Interviewer: The target is acyl-CoA-binding protein from a Myxococcales bacterium.

Target sequence: MSREEFDQARSRLDASKRSVDVTTQLELYGLYKQATEGDVQGSRPGALNIKARAKWDAWATRKGMSASEAQQAYVDLANQILEG

Starting nanobody, numbered sequentially along the chain: QVQLVESGGGLVQPGGSLRLSCAASGFTLSDYDNYWVRQAPGKGPEWLSHMSRYDGTTKYTDSVKGRFTISRDNAKNTLYLQMNSLKPDDTAVYYCVALKYSGPLEMYWGQGTQVTVSS

Predicted complex (target, then binder):
Amino acid sequence: MSREEFDQARSRLDASKRSVDVTTQLELYGLYKQATEGDVQGSRPGALNIKARAKWDAWATRKGMSASEAQQAYVDLANQILEG
Amino acid sequence: QVQLVESGGGLVQPGGSLRLSCAASGFTLSDYDNYWVRQAPGKGPEWLSHMSRYDGTTKYTDSVKGRFTISRDNAKNTLYLQMNSLKPDDTAVYYCVALKYSGPLEMYWGQGTQVTVSS
């Protein structure tokens, strides 16, 4: 099961000193939200609220993934970051 | 209170230069990944430059590489973007962003500063 791996991947990323670009950091955020809270809620924030829109978009990209699928995708991405 | 305040924008002719500043208060910039991002009229955000929270290494998108330079003065807790050889296509609102993901996402944005490159 990927739940234990999901929790461990978060901890390993938190402890690592890996530099990742903003796209990857937002991707991790979106997968985390999908895995823990399900599909994105509400409407896409307006263009003037650029911060909220970036977070919403990252989460919305994952709409329809099950918690298990999102957990596995998160683990896979975390392992790629940690390997290299 | 956490705040990022950009300044230094304005009107400049093509080929000119500007230096943007982003003063942070309420948190330490070097604990976060630092970015400059711009949004031109009718377009989505374009992430221009990154300074790593781990080792201070910098990266740039191809459209600004060689023309823009990100730097930070930790004593002043201020991020800079030196913009040279400006083109009309560089016209946009420029934002600084401090971002850290290690579980919960911590992302702070300034309110932006307008840069207009026109004859």

Designer: All structures and binding changes here are computed predictions, not measurements.

Interviewer: Evaluate Y54E, L99T and M107F together: better binder, worse or equivalent?

Designer: Better, by prediction, so this design becomes the current lead. In CDR2, Tyr54 rests against the target's Lys17–Ser19 loop; glutamate adds a salt bridge to Arg18 and a hydrogen bond to the Ser19 backbone. In CDR3, Thr99 hydrogen-bonds to the target's Gln25, where leucine only packs. Phe107 gives up methionine's backbone bond to the target's Lys51 but lies against Val22, Leu26, Lys51 and Lys55. Any of these substitutions could account for the gain.

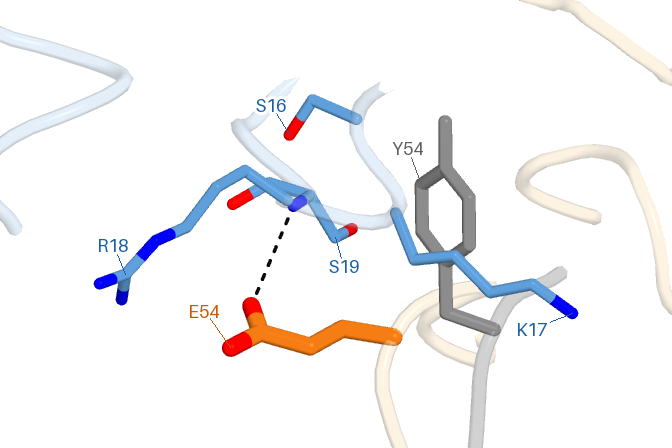
Y54E beside the target's Lys17, Arg18 and Ser19, with the old side chain gray, the new one orange and target residues blue. The close-ups each come from a single predicted structure, whose polar contacts are dashed; only those that persist from model to model count as bonds in the text.

Interviewer: I'm tempted to drop D33P with Y35I. Would I miss a better binder?

Designer: No, predicted binding falls sharply, and no reliable pose emerges. In CDR1, Asp33 hydrogen-bonds to the target's Ser19 and Gln25, while Tyr35 bonds to Gln25 and the backbone of Val20 and Val22. Neither new side chain can do that, which probably matters.

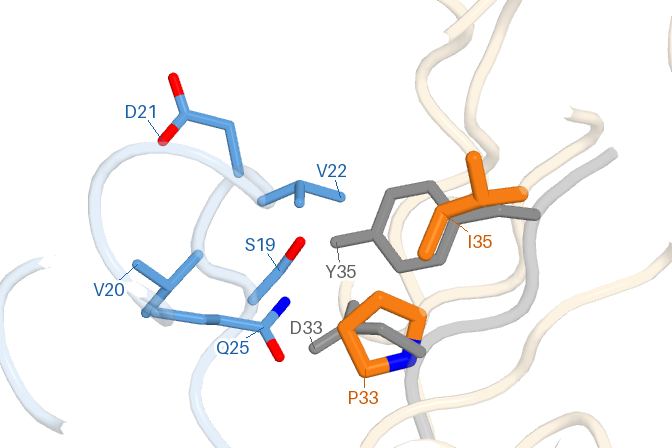
D33P and Y35I near the target's Ser19, Val20, Val22 and Gln25.

Interviewer: D33I, Y35N and S52L: keep or toss?

Designer: Toss; binding is expected to worsen, and the binder's placement is uncertain. Besides disturbing the same CDR1 bonds, this removes the CDR2 hydroxyl that bonds to the target's Ser19. Asparagine is polar, but may be too short to replace tyrosine.

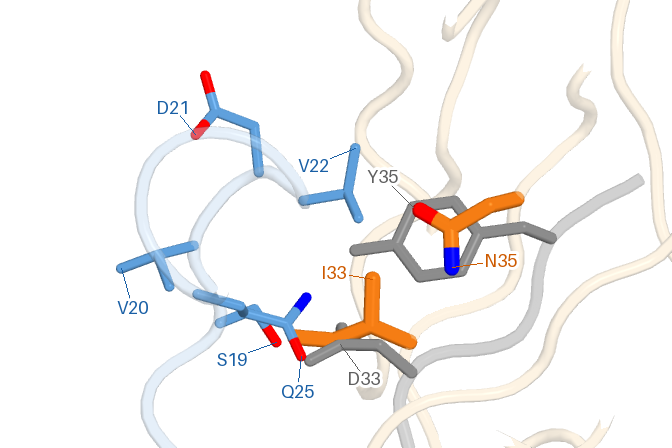
D33I and Y35N with target residues Ser19 through Val22 and Gln25.

Interviewer: Were the binder to carry D33E, E54Y and T99L, how would it fare?

Designer: Likely far worse than the current lead, with no dependable pose. Restoring Tyr54 and Leu99 removes the side chains that pair with the target's Arg18 and Gln25. Glu33 keeps aspartate's charge with a longer reach, but its own effect can't be separated here.

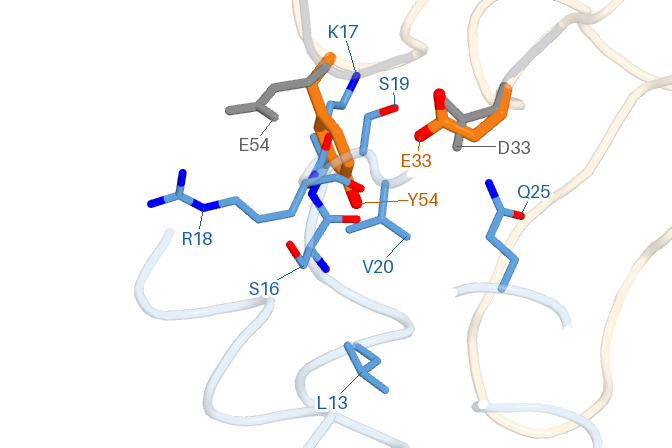
E54Y and D33E laid onto the lead's pose, near the target's Arg18, Ser19 and Gln25.

Interviewer: Is binding enhanced by P104T?

Designer: Yes, greatly in the prediction, and this becomes the current lead. Pro104 in CDR3 sits against the target's Tyr32, whereas threonine merely grazes Arg10, so its own contacts don't explain the gain. Removing proline's ring may let the loop settle differently. The binder's Tyr101 gains contact with the target's Tyr29, and its Arg53 and Glu54 with Ser19, although some other contacts lapse.

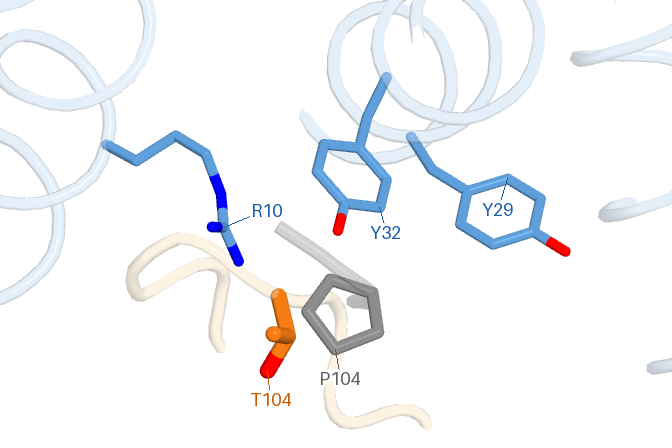
P104T with the target's Arg10, Tyr29 and Tyr32.

Interviewer: Which way does Y101H shift affinity?

Designer: Steeply downward, as modelled. Tyr101 in CDR3 nestles among the target's Leu13, Gln25, Leu28, Tyr29 and Tyr74, and hydrogen-bonds to Tyr74. Histidine keeps Leu13 and Leu28 but bonds to the Arg18 backbone instead. The smaller, more polar ring seems unable to span this largely hydrophobic pocket.

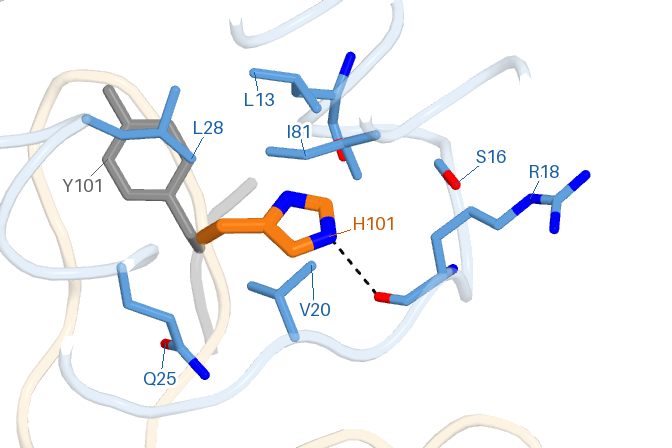
Y101H among the target's Leu13, Arg18, Gln25 and Leu28.

Interviewer: Evaluate R53G, Y101M and G103L: better, worse or equivalent?

Designer: Predicted to be much worse, without a trustworthy pose. Glycine removes the CDR2 arginine that grips the target's Ser16–Ser19 loop, and methionine lacks tyrosine's ring and hydroxyl. Leucine may also constrain CDR3 where Gly103 bonds through its backbone to the target's Arg10. Their individual costs are unknown.

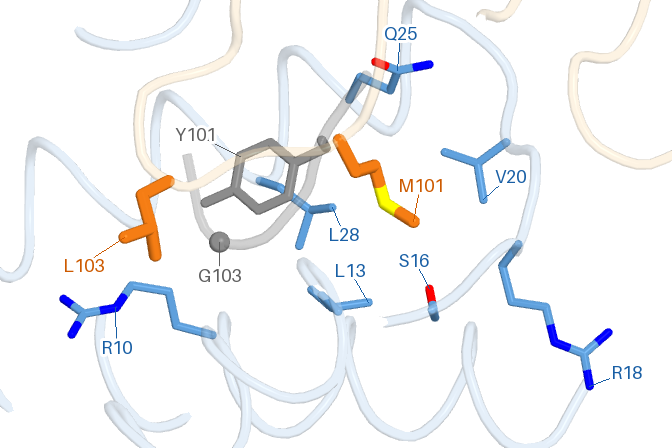
Y101M and G103L near the target's Arg10, Leu13, Gln25 and Leu28.

Interviewer: If I drop K100R, do I miss a better binder?

Designer: No, it is predicted to bind about the same, so Lys100 stays. Both residues hydrogen-bond to the target's Gln25 through the CDR3 backbone, which probably explains why swapping one long, positive side chain for another matters little.

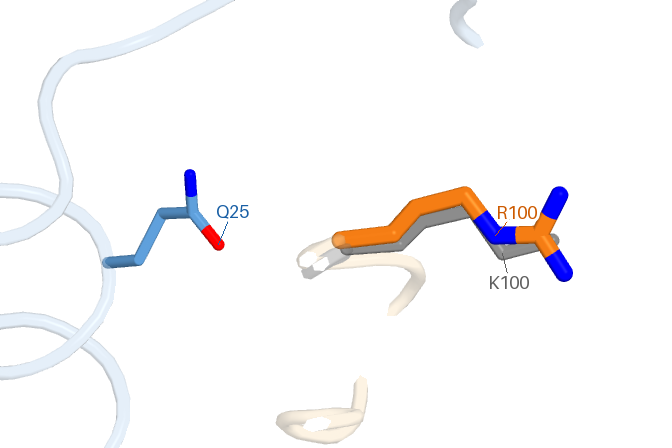
K100R beside the target's Gln25.

Interviewer: E54Y with Y101W: keep or toss?

Designer: Toss; computed binding drops heavily and the pose is unresolved. Tryptophan is bulkier than tyrosine and lacks the hydroxyl for the target's Tyr74, so it may fit the pocket poorly. But the design also gives up Glu54, which bonds to the target's Ser19 backbone.

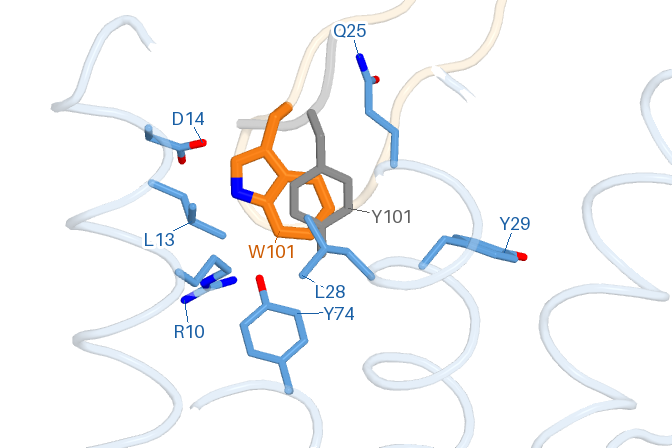
Y101W with the target's Leu13, Leu28, Tyr29 and Tyr74.

Interviewer: How would a binder carrying E54R and T99M fare?

Designer: Likely far worse than the current lead. Arg54 loses glutamate's hold on the target's Ser19 and brings a positive charge close to Arg18, suggesting repulsion. Met99 touches the target's Val22 and Gln25 but forfeits threonine's hydrogen bond. Either change could be costly.

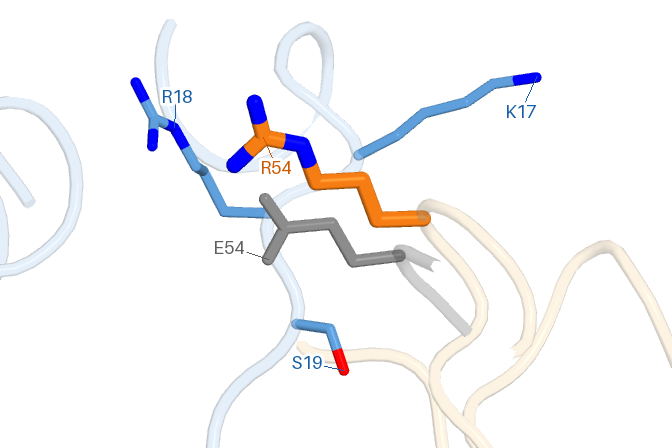
E54R beside the target's Lys17, Arg18 and Ser19.

Interviewer: Do D33F, S52R and S102T together enhance binding?

Designer: No, the prediction is much weaker binding and no settled pose. The binder's Asp33 and Ser52 both hydrogen-bond to the target's Ser19, and bulky replacements may crowd that loop. Thr102 adds a methyl where CDR3 meets the target's Asp14, with unknown effect.

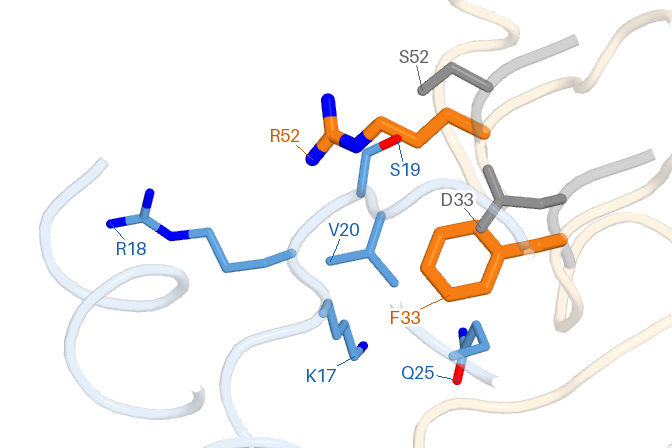
D33F and S52R near the target's Arg18, Ser19 and Gln25.

Interviewer: Predict the direction of affinity for D33I with Y101I.

Designer: Downward, likely by a lot, and the complex can't be modelled with confidence. Ile33 offers no side-chain bond to the target's Ser19 or Gln25. Ile101 is hydrophobic, but presumably too short to reach across the pocket to the target's Tyr74.

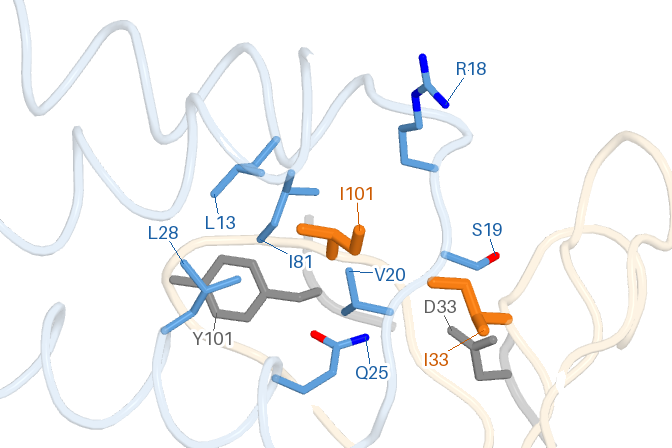
D33I and Y101I with the target's Leu13, Ser19, Gln25 and Leu28.

Interviewer: Evaluate F107T: better, worse or equivalent?

Designer: Far worse, by prediction. In the current lead, Phe107 covers the target's Val22, Ala54, Lys51 and Lys55. Threonine keeps the backbone bond and packing with Lys51 alone, and CDR3 also loses contacts with the target's Arg10, Asp14 and Tyr29. A broad ring against the helices, including the lysines' hydrocarbon stems, appears to steady the loop.

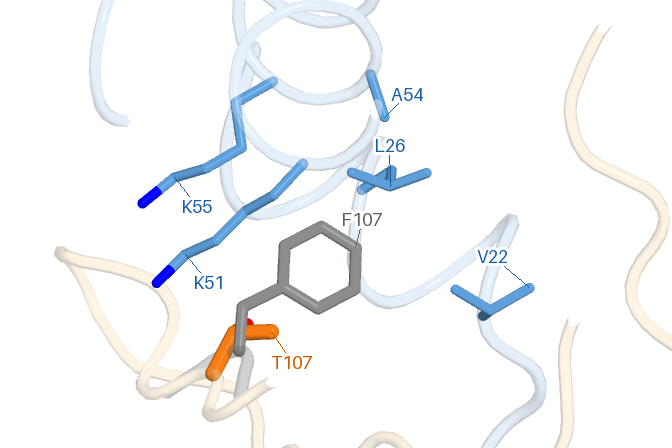
F107T facing the target's Val22, Lys51, Ala54 and Lys55.

Interviewer: I'm tempted to drop S30R with D33E. Would that mean missing a better binder?

Designer: Yes, it is predicted to bind better and becomes the current lead. Glu33 gives up aspartate's bond to the target's Gln25 but keeps the one to Ser19, bonds to the Val20 backbone and packs against both loop residues. The binder's Thr99 also gains contact with the target's Val22. Neither serine nor arginine at CDR1 position 30 touches the target consistently, so glutamate's reach is the likelier explanation, though it isn't isolated. Its earlier poor showing came alongside E54Y and T99L, and before P104T.

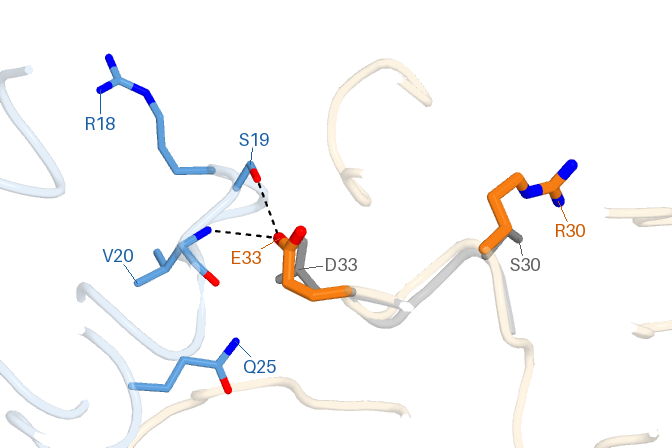
S30R and D33E with the target's Arg18, Ser19, Val20 and Gln25.

Interviewer: E54G with Y101F: keep or toss?

Designer: Toss; modelled binding worsens greatly. Gly54 lets go of the target's Ser19. Phe101 still meets the target's Leu13, Gln25 and Leu28, but loses Tyr29 and Tyr74. The missing hydroxyl may matter, though the glycine prevents a clean reading.

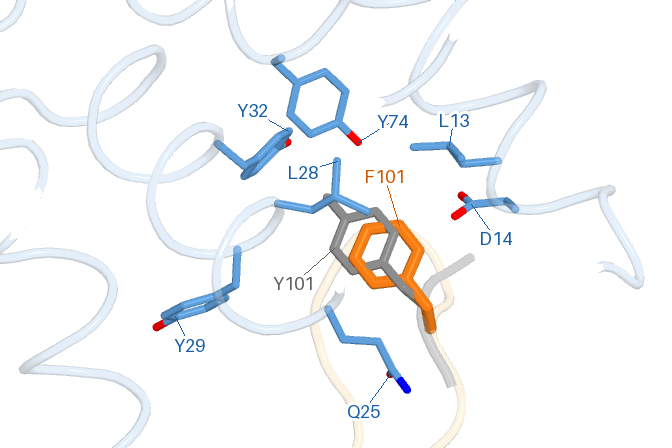
Y101F among the target's Leu13, Leu28, Tyr29 and Tyr74.

Interviewer: Were the binder to carry L105E and E106Q, how would it compare?

Designer: Likely much worse than the current lead, with no convincing pose. Leu105 in CDR3 lies against the target's Gln25, Tyr29 and Lys55. Glutamate might seem a partner for that lysine, but probably sacrifices nonpolar packing. Glu106 only brushes the target's Gln25, though neutralizing it could contribute.

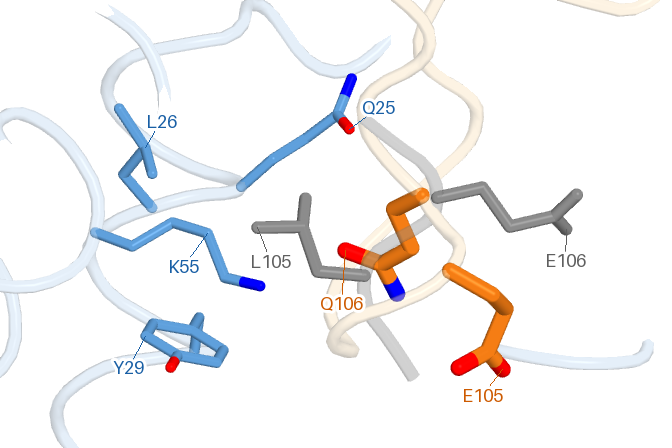
L105E and E106Q laid onto the lead's pose, near the target's Gln25, Tyr29 and Lys55.

Interviewer: Is binding enhanced by Y35F?

Designer: No, it is predicted to diminish sharply. The CDR1 ring still rests on the target's Val22, but the hydrogen bond to that residue's backbone disappears. Only a hydroxyl is removed, so that bond appears important.

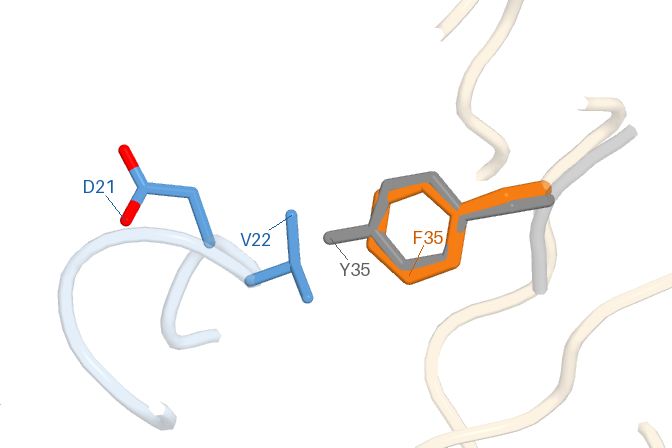
Y35F beside the target's Asp21 and Val22.

Interviewer: Which way does Y101L move affinity?

Designer: Far downward, in the prediction. Leucine touches the target's Leu13 and Val20, abandoning Gln25, Leu28, Tyr29 and Tyr74. The binder's Gly103 finds new backbone bonds, but its Glu33 loses the target's Val20. Hydrophobicity alone seems insufficient for this pocket.

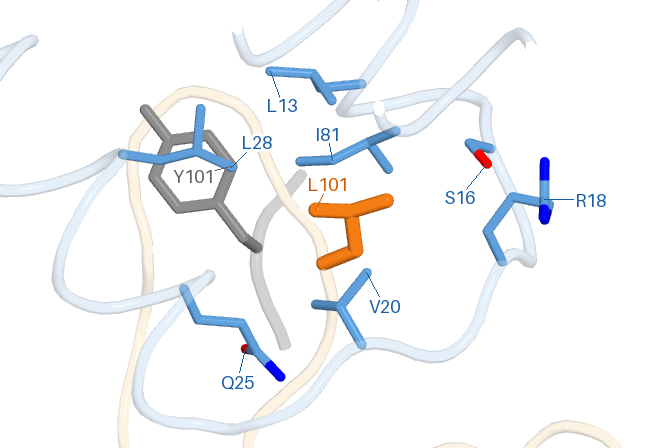
Y101L with the target's Leu13, Val20, Gln25 and Leu28.

Interviewer: Which design comes out best overall?

Designer: The one carrying S30R, D33E, Y54E, L99T, P104T and M107F. It is predicted to bind far better than the start, with a confidently modelled interface.

Final sequence: QVQLVESGGGLVQPGGSLRLSCAASGFTLRDYENYWVRQAPGKGPEWLSHMSREDGTTKYTDSVKGRFTISRDNAKNTLYLQMNSLKPDDTAVYYCVATKYSGTLEFYWGQGTQVTVSS

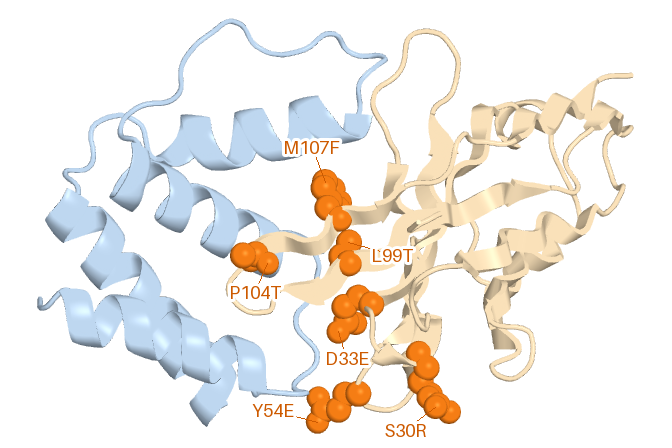
The final complex, with the target pale blue, the binder pale orange and side chains that differ from the start as orange spheres.

Interviewer: What does this target want from a binder?

Designer: The predictions favor aromatic anchors surrounded by well-placed hydrogen bonds. The best supported are the binder's Tyr101, spanning the pocket from the target's Leu13 to Tyr74; its Tyr35, bonding to the target's Val22 backbone; and its Phe107, covering the target's Val22 and the helix bearing Lys51 and Lys55. Threonine is favored over proline at binder position 104, while position 100 accepts lysine or arginine.

Evidence from combined substitutions favors acidic residues at binder positions 33 and 54, with Ser52 and Arg53, along the target's Ser19 loop. It also favors Thr99 for the target's Gln25 and Leu105 against its Tyr29. The framework's Gln39, Pro45, Tyr95 and Trp109 surround the target's Ile50, and Trp47 meets its Val22, but these go unvaried.

The predictions argue against replacing Tyr101, removing Tyr35's hydroxyl or shrinking Phe107. More tentatively, they discourage nonpolar residues at binder position 33, bulk at 52, and a positive charge at 54, next to the target's Arg18.